Q: What is the target, and where does the binder sit?

A: It is a MarR family winged helix-turn-helix transcriptional regulator from Bacillales. The binder, an antibody Fv, covers a mostly helical surface and the neighbouring strands and loops. Nothing here is measured: structures and outcomes alike are computational predictions.

Q: Here is the target sequence: MNEEPFFQQFITFTASVYQLKHALTNDLRPNDLTPIQYSILEYVSINQPVILSEISDCLQISLPNTSRELKKLTKKNLIMKFTDEKNRRKQFISLSDEGKG

And here is the starting design: VH: DVQLQESGPSLVKPSQTLSLTCSVTGDPRLIEELSWIRKFPGNRLEYMGYVNKYGLTRYNPSLKSRISITRDTSKNQYYLDLNSVTTEDTATYYCANTKRGYWGQGTLVTVSA VL: DIVLTQSPATLSVTPGNSVSLSCRASQSIDAGLHWYQQKSHESPRLLIKAVIFRMSGIPSRFSGSGSGTDFTLSINSVETEDFGMYFCQQIYSSNKTFGGGTKLEIK

A model of the two together, with the target as the first chain:
């Protein structure tokens, strides 16, 4: 569909934004975060509570890959999933207490 | 802690390009994506598309051949271009972040000869 | 595209009574539904995000429910300031469509 230059520009842009944020904010996030994981945390910090699909849409990651990255962030105790008490099928994502630090 | 304001012409002739600017004041980090929405006479809202903080755009398929949404991060401004307008494009145009509920005041654009 | 169908198109109510506004999606949108209010000459105001999360400053008489395809905005004891248009919006997909709206008016 699109030429390879667009995909490379998107990757370069994302990496540049990640590097600039790290330099400017003296980022306190754990050092082992990937750029995608950092972007997920930033999206959640701004918009929580959120659903999986809006993260997937924002970062242009498939729903399965987004779910996989969220599982990794949950294992790192940086995000948590919770449900509405009236409808346990609905899952929402927010930062954990540690992820807010 | 973010304010949005639309600006641009209020009258556009058919077949021309409608161009609007959205100026953002306040913390730009709170605008992870900027959307354009229009409200037709009769109170119908139409989502037009967005540009996100990574520069990615997504457009309403019904407008895809005519619409362009761009941004200038140095000016903290976003732009809407809608080509080849007709009188059916007469509407109030909003820039917004609909996920957080930030909206400009809207600007009425009339398309007429 | 995900179509949101709001009903009824117009709802006439005497202040003090309670009402429910319906929004139905053409496919499952999980909990990706926002409720907006728009009064004459104003910009839309986000009332409830993600079906159930009332925004700061929104009175507790507003509440949301539902999931999947069927969603409801409830207003307990409608006040005169509540009259106006109500829209649902889905944010599940990239083309974040709105419903056709429900006009809430005084009976």
């Amino acid at each position: 569909m699109n030429e390879e230059p667009f995909f490379q520009q998107f990757i370069t842009f994302t990496a540049s934004v990640y590097q600039l944020k790290h330099a400017l904010t003296n980022d306190l996030r754990p050092n082992d975060l990937t750029p995608i994981q950092y972007s997920i945390l930033e999206y959640v910090s701004i918009n929580q509570p959120v659903i999986l699909s809006e993260i997937s849409d924002c970062l242009q990651i498939s729903l399965p890959n987004t779910s996989r990255e969220l599982k990794k962030l949950t294992k790192k105790n940086l995000i948590m999933k919770f449900t509405d008490e009236k409808n346990r099928r609905k899952q929402f994502i927010s930062l954990s207490d540690e992820g807010k630090g | 802690d973010v304010q949005l304001q639309e600006s641009g012409p209020s009258l556009v002739k058919p077949s021309q390009t409608l161009s609007l600017t959205c100026s953002v004041t306040g913390d730009p980090r709170l605008i992870e994506e900027l959307s354009w929405i229009r409200k037709f006479p009769g109170n119908r809202l139409e989502y037009m598309g967005y540009v996100n903080k990574y520069g990615l755009t997504r457009y309403n398929p019904s407008l895809k051949s005519r619409i362009s949404i761009t941004r200038d991060t140095s000016k903290n401004q976003y732009y809407l271009d809608l080509n080849s307008v007709t009188t059916e494009d007469t509407a109030t145009y909003y820039c917004a972040n609909t996920k957080r509920g930030y909206w400009g005041q809207g600007t009425l654009v009339t398309v007429s000869a | 595209d995900i179509v949101l169908t709001q009903s009824p198109a117009t709802l006439s109510v005497t202040p003090g009574n309670s009402v429910s506004l319906s929004c139905r999606a053409s496919q499952s949108i999980d909990a990706g539904l926002h409720w907006y209010q728009q009064k004459s000459h104003e910009s839309p105001r986000l009332l409830i995000k993600a079906v159930i999360f009332r925004m700061s400053g929104i009175p507790s008489r507003f509440s949301g429910s539902g999931s999947g395809t069927d969603f409801t905005l409830s207003i307990n004891s409608v006040e005169t300031e509540d009259f106006g248009m109500y829209f649902c919006q889905q944010i599940y997909s990239s083309n974040k469509t709105f419903g056709g709206g429900t006009k809430l008016e005084i009976k």

How are residues named?

A: Numbering is sequential along each chain, not by an antibody scheme. Binder residues carry HC for heavy chain or LC for light chain; all others are the target's. Each variant is compared with the running best, initially the starting design.

Q: LC Ile91, in CDR-L3, rests against Glu54. Is the LC p.Ile91Glu variant predicted to bind more strongly than the running best?

A: No, much more weakly. The complex cannot be modelled reliably, so the new contacts are unknown. Placing a negative charge beside Glu54 probably causes repulsion.

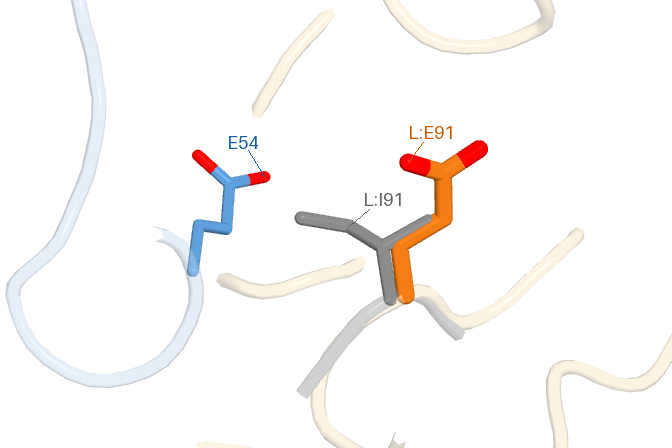
LC p.Ile91Glu is shown near Glu54, with the old side chain gray, the new one orange and the target blue. Only one of the repeated predictions is pictured each time, with dashes for its possible hydrogen bonds; the text goes by what most predictions agree on, which may be fewer bonds.

Q: LC Ser94 hydrogen-bonds to Asp57. If I introduce LC p.Ser94Val, does predicted binding go down?

A: Yes, it drops sharply, and no dependable arrangement emerges. A branched, nonpolar side chain may sit poorly beside this carboxylate.

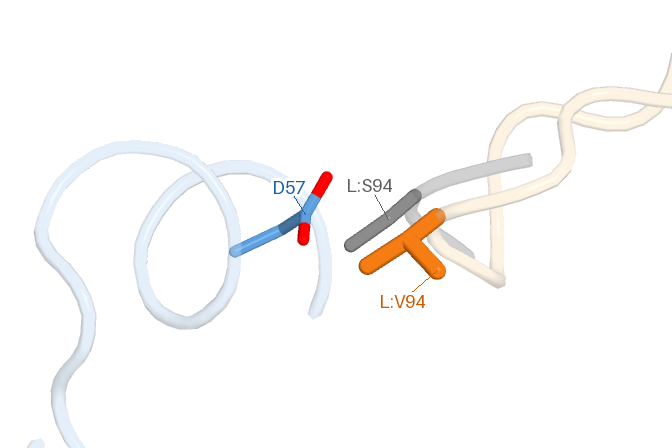
LC p.Ser94Val is shown with Asp57.

Q: LC Tyr92 lies against Ser53 and hydrogen-bonds to it through its own backbone. Good or bad for predicted binding: LC p.Tyr92Phe?

A: Bad, and the binder's placement becomes uncertain. Only a hydroxyl is removed, and it does not make that bond, so the contacts offer no explanation.

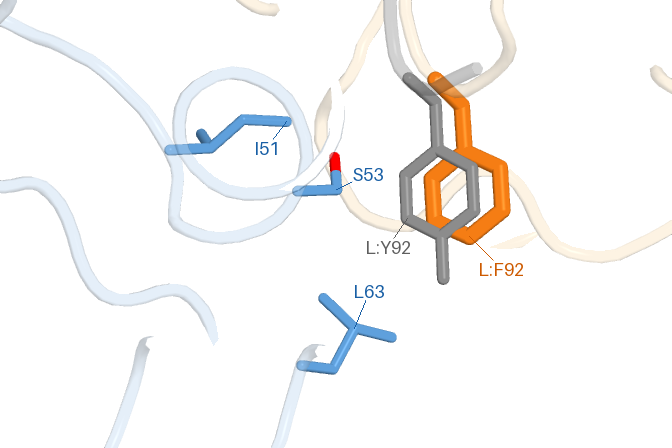
LC p.Tyr92Phe is shown with Ile51, Ser53 and Leu63.

Q: LC Ser93 only grazes Asp57. Does LC p.Ser93Gly weaken or strengthen the modelled grip?

A: It strengthens it greatly, and this variant becomes the running best. The glycine also just grazes Asp57, but HC Tyr50 now leans on that residue and bonds to its backbone, while HC Glu33 meets Cys58. Hydrogen bonds from HC Arg58 to Gln60 and LC Ser94 to Asp57 disappear. Glycine's flexibility may let the neighbouring loops settle better.

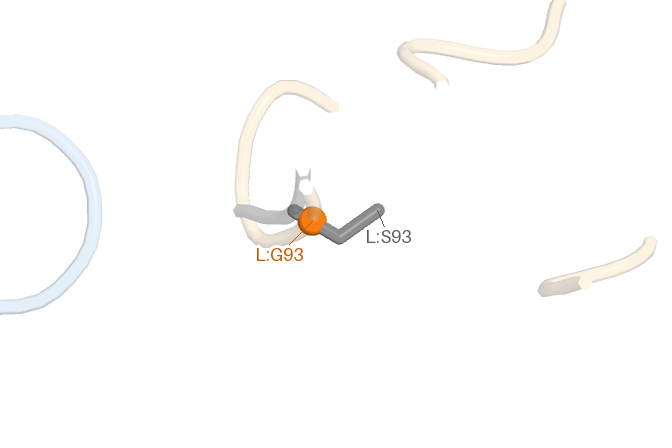
LC p.Ser93Gly is shown, with no target residue close enough to be drawn.

Q: HC Glu32, in CDR-H1, sits against Tyr43. I'm planning HC p.Glu32Phe. What happens to predicted binding?

A: It increases, making this the running best, with LC Gly93 retained. The ring nestles among Glu42, Tyr43, Cys58 and Leu59. HC Arg58 gains a salt bridge to Asp57 and HC Lys99 reaches Asn47 and Glu54, though HC Arg100 no longer rests on Ile46. An uncharged side chain probably suits this partly hydrophobic patch better than an acid near Glu42.

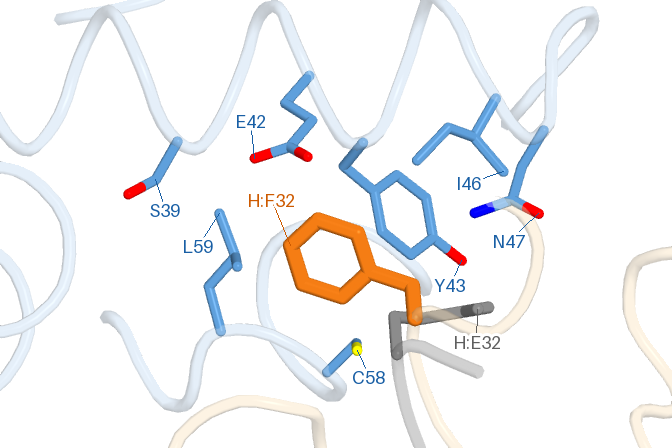
HC p.Glu32Phe is shown amid target residues including Glu42, Tyr43, Cys58 and Leu59.

Q: HC Lys99, in CDR-H3, hydrogen-bonds to Tyr43 and touches Asn47 and Glu54. Is predicted binding impaired by HC p.Lys99His?

A: No, it's preserved, and the running best stands. Histidine lies against Glu54 and hydrogen-bonds to it, while the HC Arg58 salt bridge is lost. One set of polar contacts seems to substitute for another.

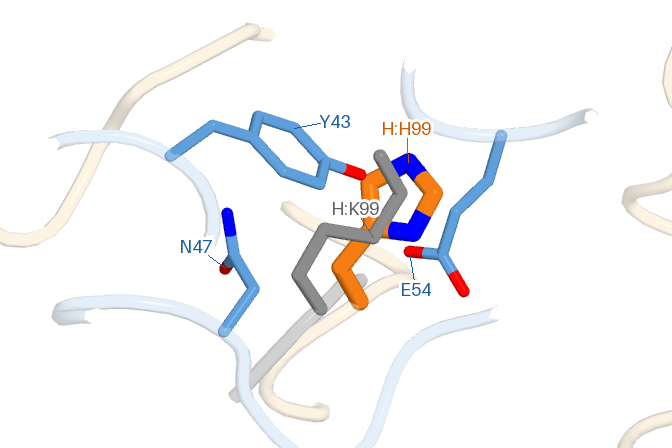
HC p.Lys99His is shown with Tyr43, Asn47 and Glu54.

Q: HC Glu33 touches Cys58 and lies near the like-charged Asp57. Is HC p.Glu33Val a stronger binder in the prediction?

A: No, equivalent, so it is not kept. Valine maintains the Cys58 contact without the charge, but HC Phe32 leaves Cys58 and HC Lys99 exchanges its Tyr43 bond for one to the Pro49 backbone. Either the repulsion is minor or the rearrangement offsets its relief.

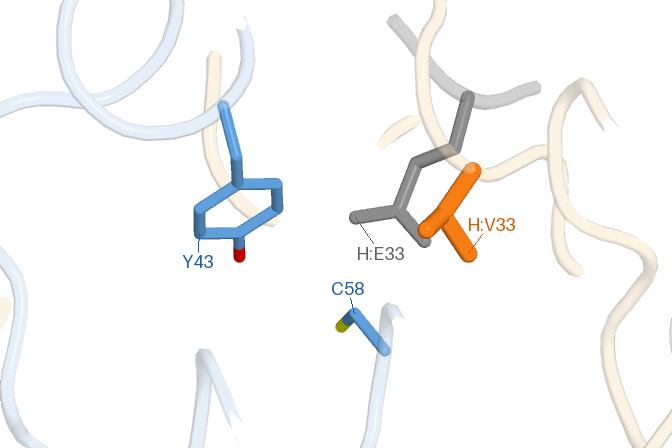
HC p.Glu33Val is shown with Tyr43 and Cys58.

Q: LC Gly32, in CDR-L1, makes only glancing contact with Ile51. With LC p.Gly32Gln, does computed binding go down?

A: Yes, steeply. Glutamine presses against Ile51 and hydrogen-bonds to Ser53, but LC Ala31 loses Phe92, LC Ile91 loses Ile51, and HC Tyr50 loses its bond to the Asp57 side chain. The added bulk appears to dislodge its neighbours.

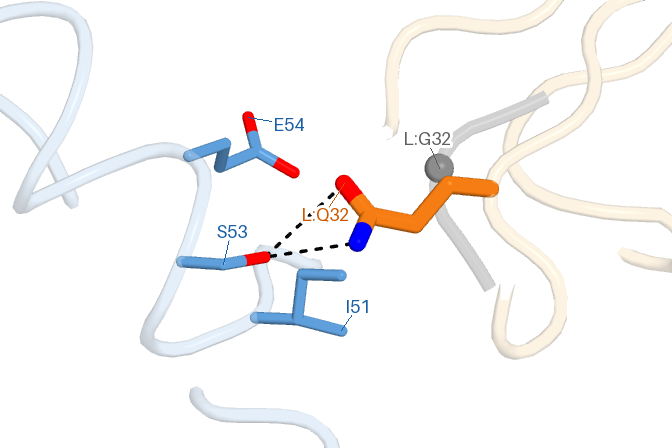
LC p.Gly32Gln is shown with Ile51, Ser53 and Glu54.

Q: HC Thr57, in CDR-H2, uses its backbone to hydrogen-bond to Gln60. Is HC p.Thr57Gln expected to be good or bad for binding?

A: Neither, so threonine stays. Glutamine makes the same bond, presumably because a backbone contact asks little of the side chain.

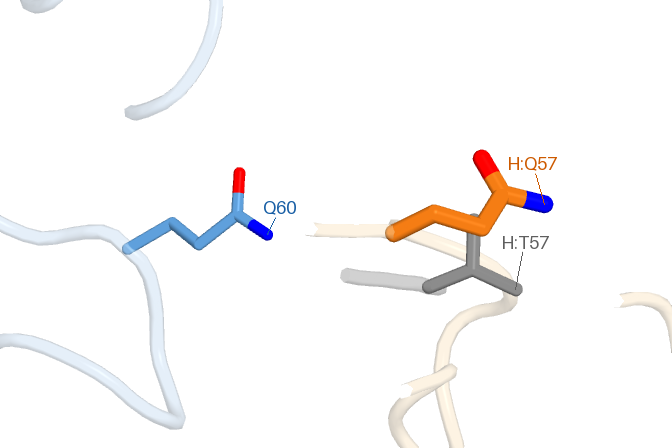
HC p.Thr57Gln is shown with Gln60.

Q: HC Tyr50 leans on Asp57 and hydrogen-bonds to both its side chain and its backbone. Does HC p.Tyr50Leu weaken or strengthen the predicted grip?

A: It weakens it. Leucine makes no lasting contact with the target, probably because it lacks both tyrosine's reach and its hydroxyl.

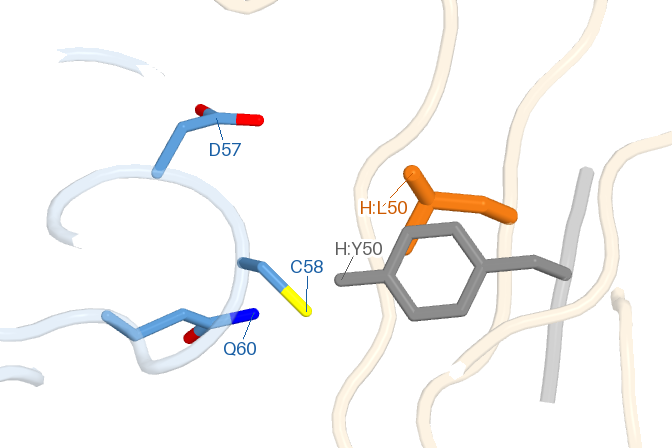
HC p.Tyr50Leu is shown with Asp57, Cys58 and Gln60.

Q: HC Tyr54 hydrogen-bonds to Ser39. What happens to modelled binding with HC p.Tyr54Leu?

A: It stays put, as does the running best. Leucine merely brushes Ser39 and Leu59, suggesting that the bond is dispensable. HC Tyr50 also loses its contacts with Asp57 apart from the bond to its backbone, which may be the more valuable one.

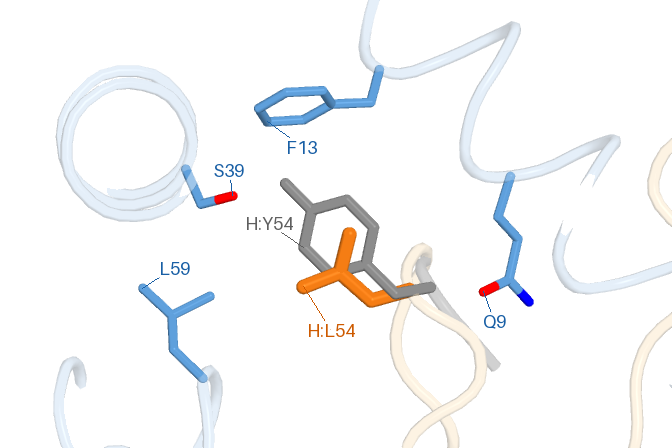
HC p.Tyr54Leu is shown with Gln9, Phe13, Ser39 and Leu59, the old binder laid onto the new pose.

Q: Back to LC Gly32 and its faint contact with Ile51. Is predicted binding impaired by LC p.Gly32Arg?

A: Yes, severely. Arginine contacts Ile51 and Glu54 and forms a salt bridge with Asp57, but the binder moves, separating HC Phe32 from Leu59 and HC Glu33 from Cys58. As with glutamine, there seems to be too little room, even for a complementary charge.

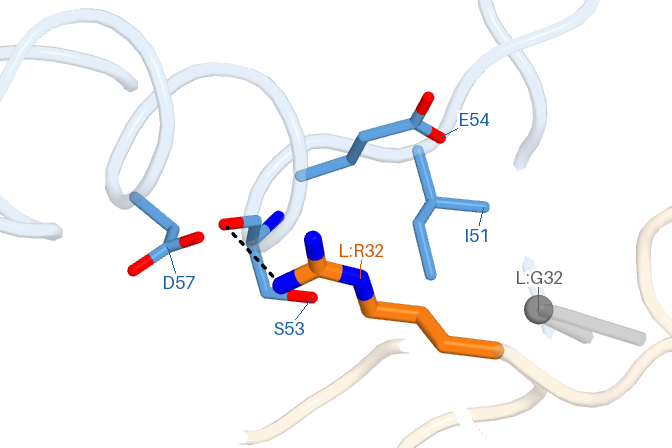
LC p.Gly32Arg is shown with Ile51, Ser53, Glu54 and Asp57.

Q: LC Tyr92 still has its contact and backbone bond with Ser53. On the present running best, is LC p.Tyr92Phe predicted to bind more strongly?

A: No, it is equivalent and is not adopted. Phenylalanine stays against Ser53 without the bond. This mutation hurts the starting design, so the interface with LC Gly93 and HC Phe32 may be more forgiving.

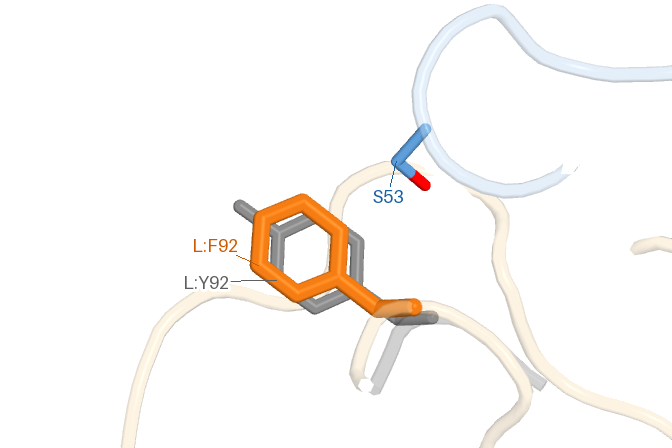
LC p.Tyr92Phe is shown with Ser53.

Q: LC Ser28 has no persistent contact with the target. If I introduce LC p.Ser28Tyr, does predicted binding go down?

A: No, it holds steady, and serine remains. Tyrosine finds no stable partner either, so this position probably lies outside the working interface.

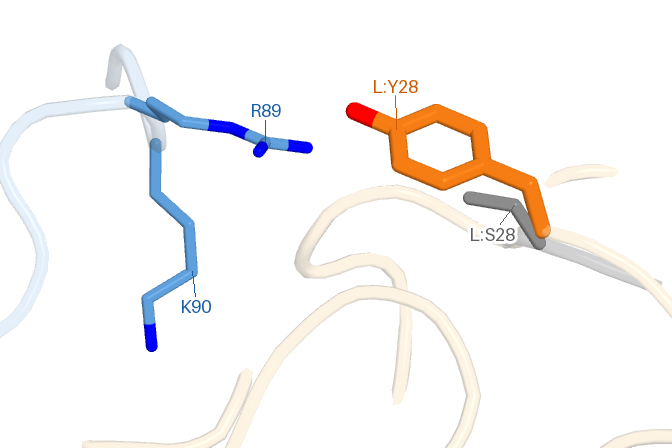
LC p.Ser28Tyr is shown with Arg89 and Lys90.

Q: LC Ser94 now only skims Asp57. Good or bad for computed binding: LC p.Ser94His?

A: Neither, so the running best is unchanged. Histidine hydrogen-bonds to Asp57, and HC Arg58 adds a bond to that residue's backbone. Asp57 already has several partners, so more may add little. Polar residues seem acceptable here, though the valine result comes from a different background.

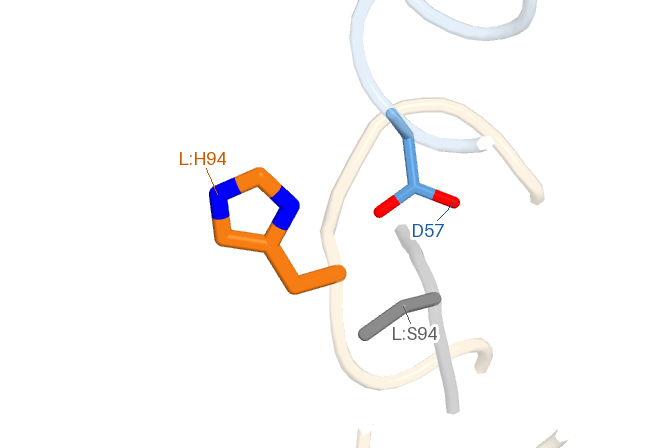
LC p.Ser94His is shown with Asp57.

Q: HC Phe32 contacts Glu42, Tyr43, Cys58 and Leu59. Does HC p.Phe32Val weaken or strengthen the expected grip?

A: Neither, the grip is essentially unchanged, and phenylalanine stays. Valine sits against Tyr43 and Ile46, while the HC Arg58 salt bridge goes. An aromatic ring is apparently not required.

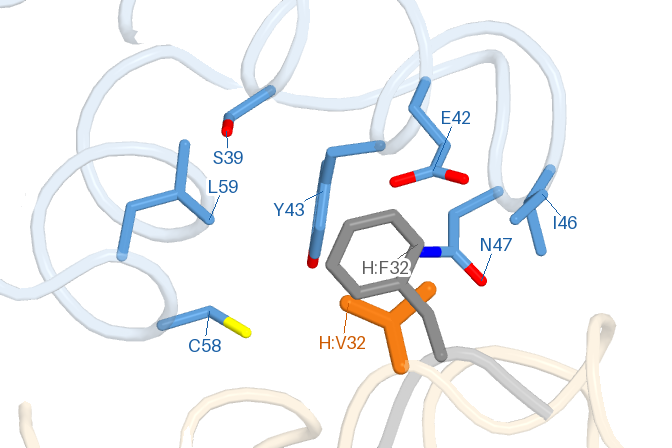
HC p.Phe32Val is shown amid target residues including Tyr43, Ile46, Cys58 and Leu59.

Q: HC Lys53 lies along Tyr18 and forms a salt bridge with Glu42. I'm planning HC p.Lys53Gly. What happens to predicted binding?

A: It decreases greatly. Glycine reaches neither partner, and the losses spread: HC Phe32 leaves Leu59, HC Glu33 leaves Cys58, and the HC Arg58 salt bridge breaks. Lysine probably anchors this region, although its charge, its length and glycine's extra flexibility cannot be disentangled.

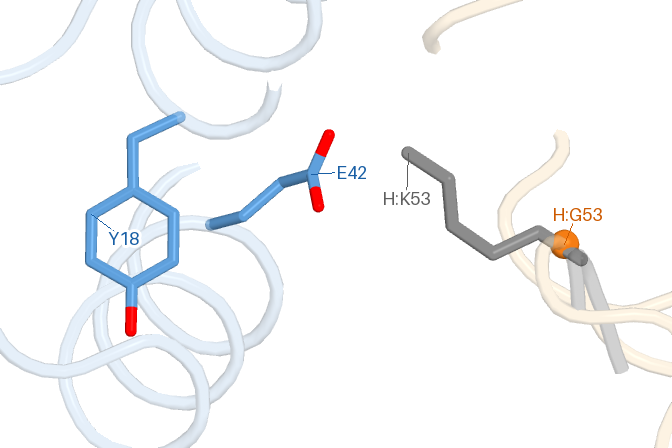
HC p.Lys53Gly is shown with Tyr18 and Glu42.

Q: Take HC Phe32 again, among Glu42, Tyr43, Cys58 and Leu59. Is modelled binding impaired by HC p.Phe32His?

A: No, it's preserved, without displacing the running best. Histidine lies against Glu42, Tyr43 and Ile46 and hydrogen-bonds to Asn47. With phenylalanine, valine and histidine all comparable, shedding the original glutamate's charge may matter more than any particular shape.

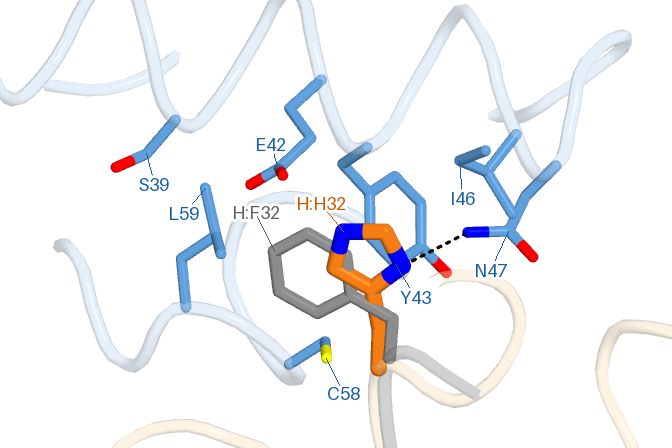
HC p.Phe32His is shown amid target residues including Glu42, Tyr43, Ile46 and Asn47.

Q: Which design is best overall?

A: The one carrying LC p.Ser93Gly and HC p.Glu32Phe. It is predicted to bind far better than the starting design, with a confidently modelled interface.

Its sequence is: VH: DVQLQESGPSLVKPSQTLSLTCSVTGDPRLIFELSWIRKFPGNRLEYMGYVNKYGLTRYNPSLKSRISITRDTSKNQYYLDLNSVTTEDTATYYCANTKRGYWGQGTLVTVSA VL: DIVLTQSPATLSVTPGNSVSLSCRASQSIDAGLHWYQQKSHESPRLLIKAVIFRMSGIPSRFSGSGSGTDFTLSINSVETEDFGMYFCQQIYGSNKTFGGGTKLEIK

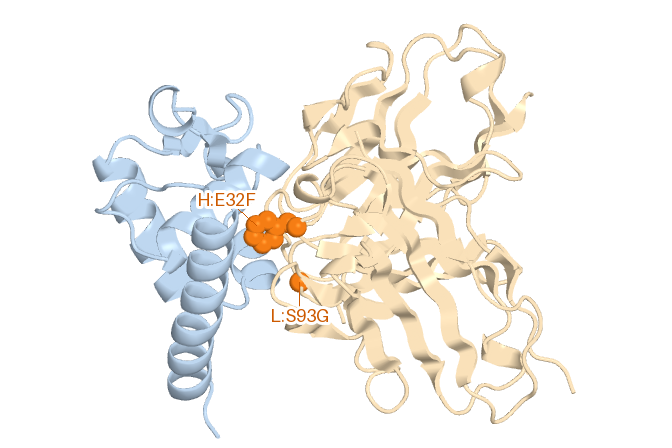
The whole final complex is shown with the target pale blue, the binder pale orange and the side chains that differ from the start as orange spheres.

Q: What does this target want from a binder?

A: The predictions favor a long, positive side chain at HC 53, facing Glu42 and Tyr18, and tyrosine at HC 50, reaching Asp57. They favor a residue without negative charge at HC 32 beside Tyr43, isoleucine over an acid at LC 91 beside Glu54, and glycine at both LC 32 and LC 93.

LC Lys96 pairs with Asp57, and LC Ala31, LC Ile52 and LC Phe53 surround Phe92, but these positions are not varied, so their worth is untested. HC 33, HC 54, HC 57, HC 99 and LC 28 tolerate the substitutions tried, while LC 92 depends on its background.

The predictions argue against acids facing the target's acidic patches, valine at LC 94 in the starting design, stripping the side chain from HC 53, and bulk at LC 32, where even a new salt bridge fails to make up for the disturbed fit.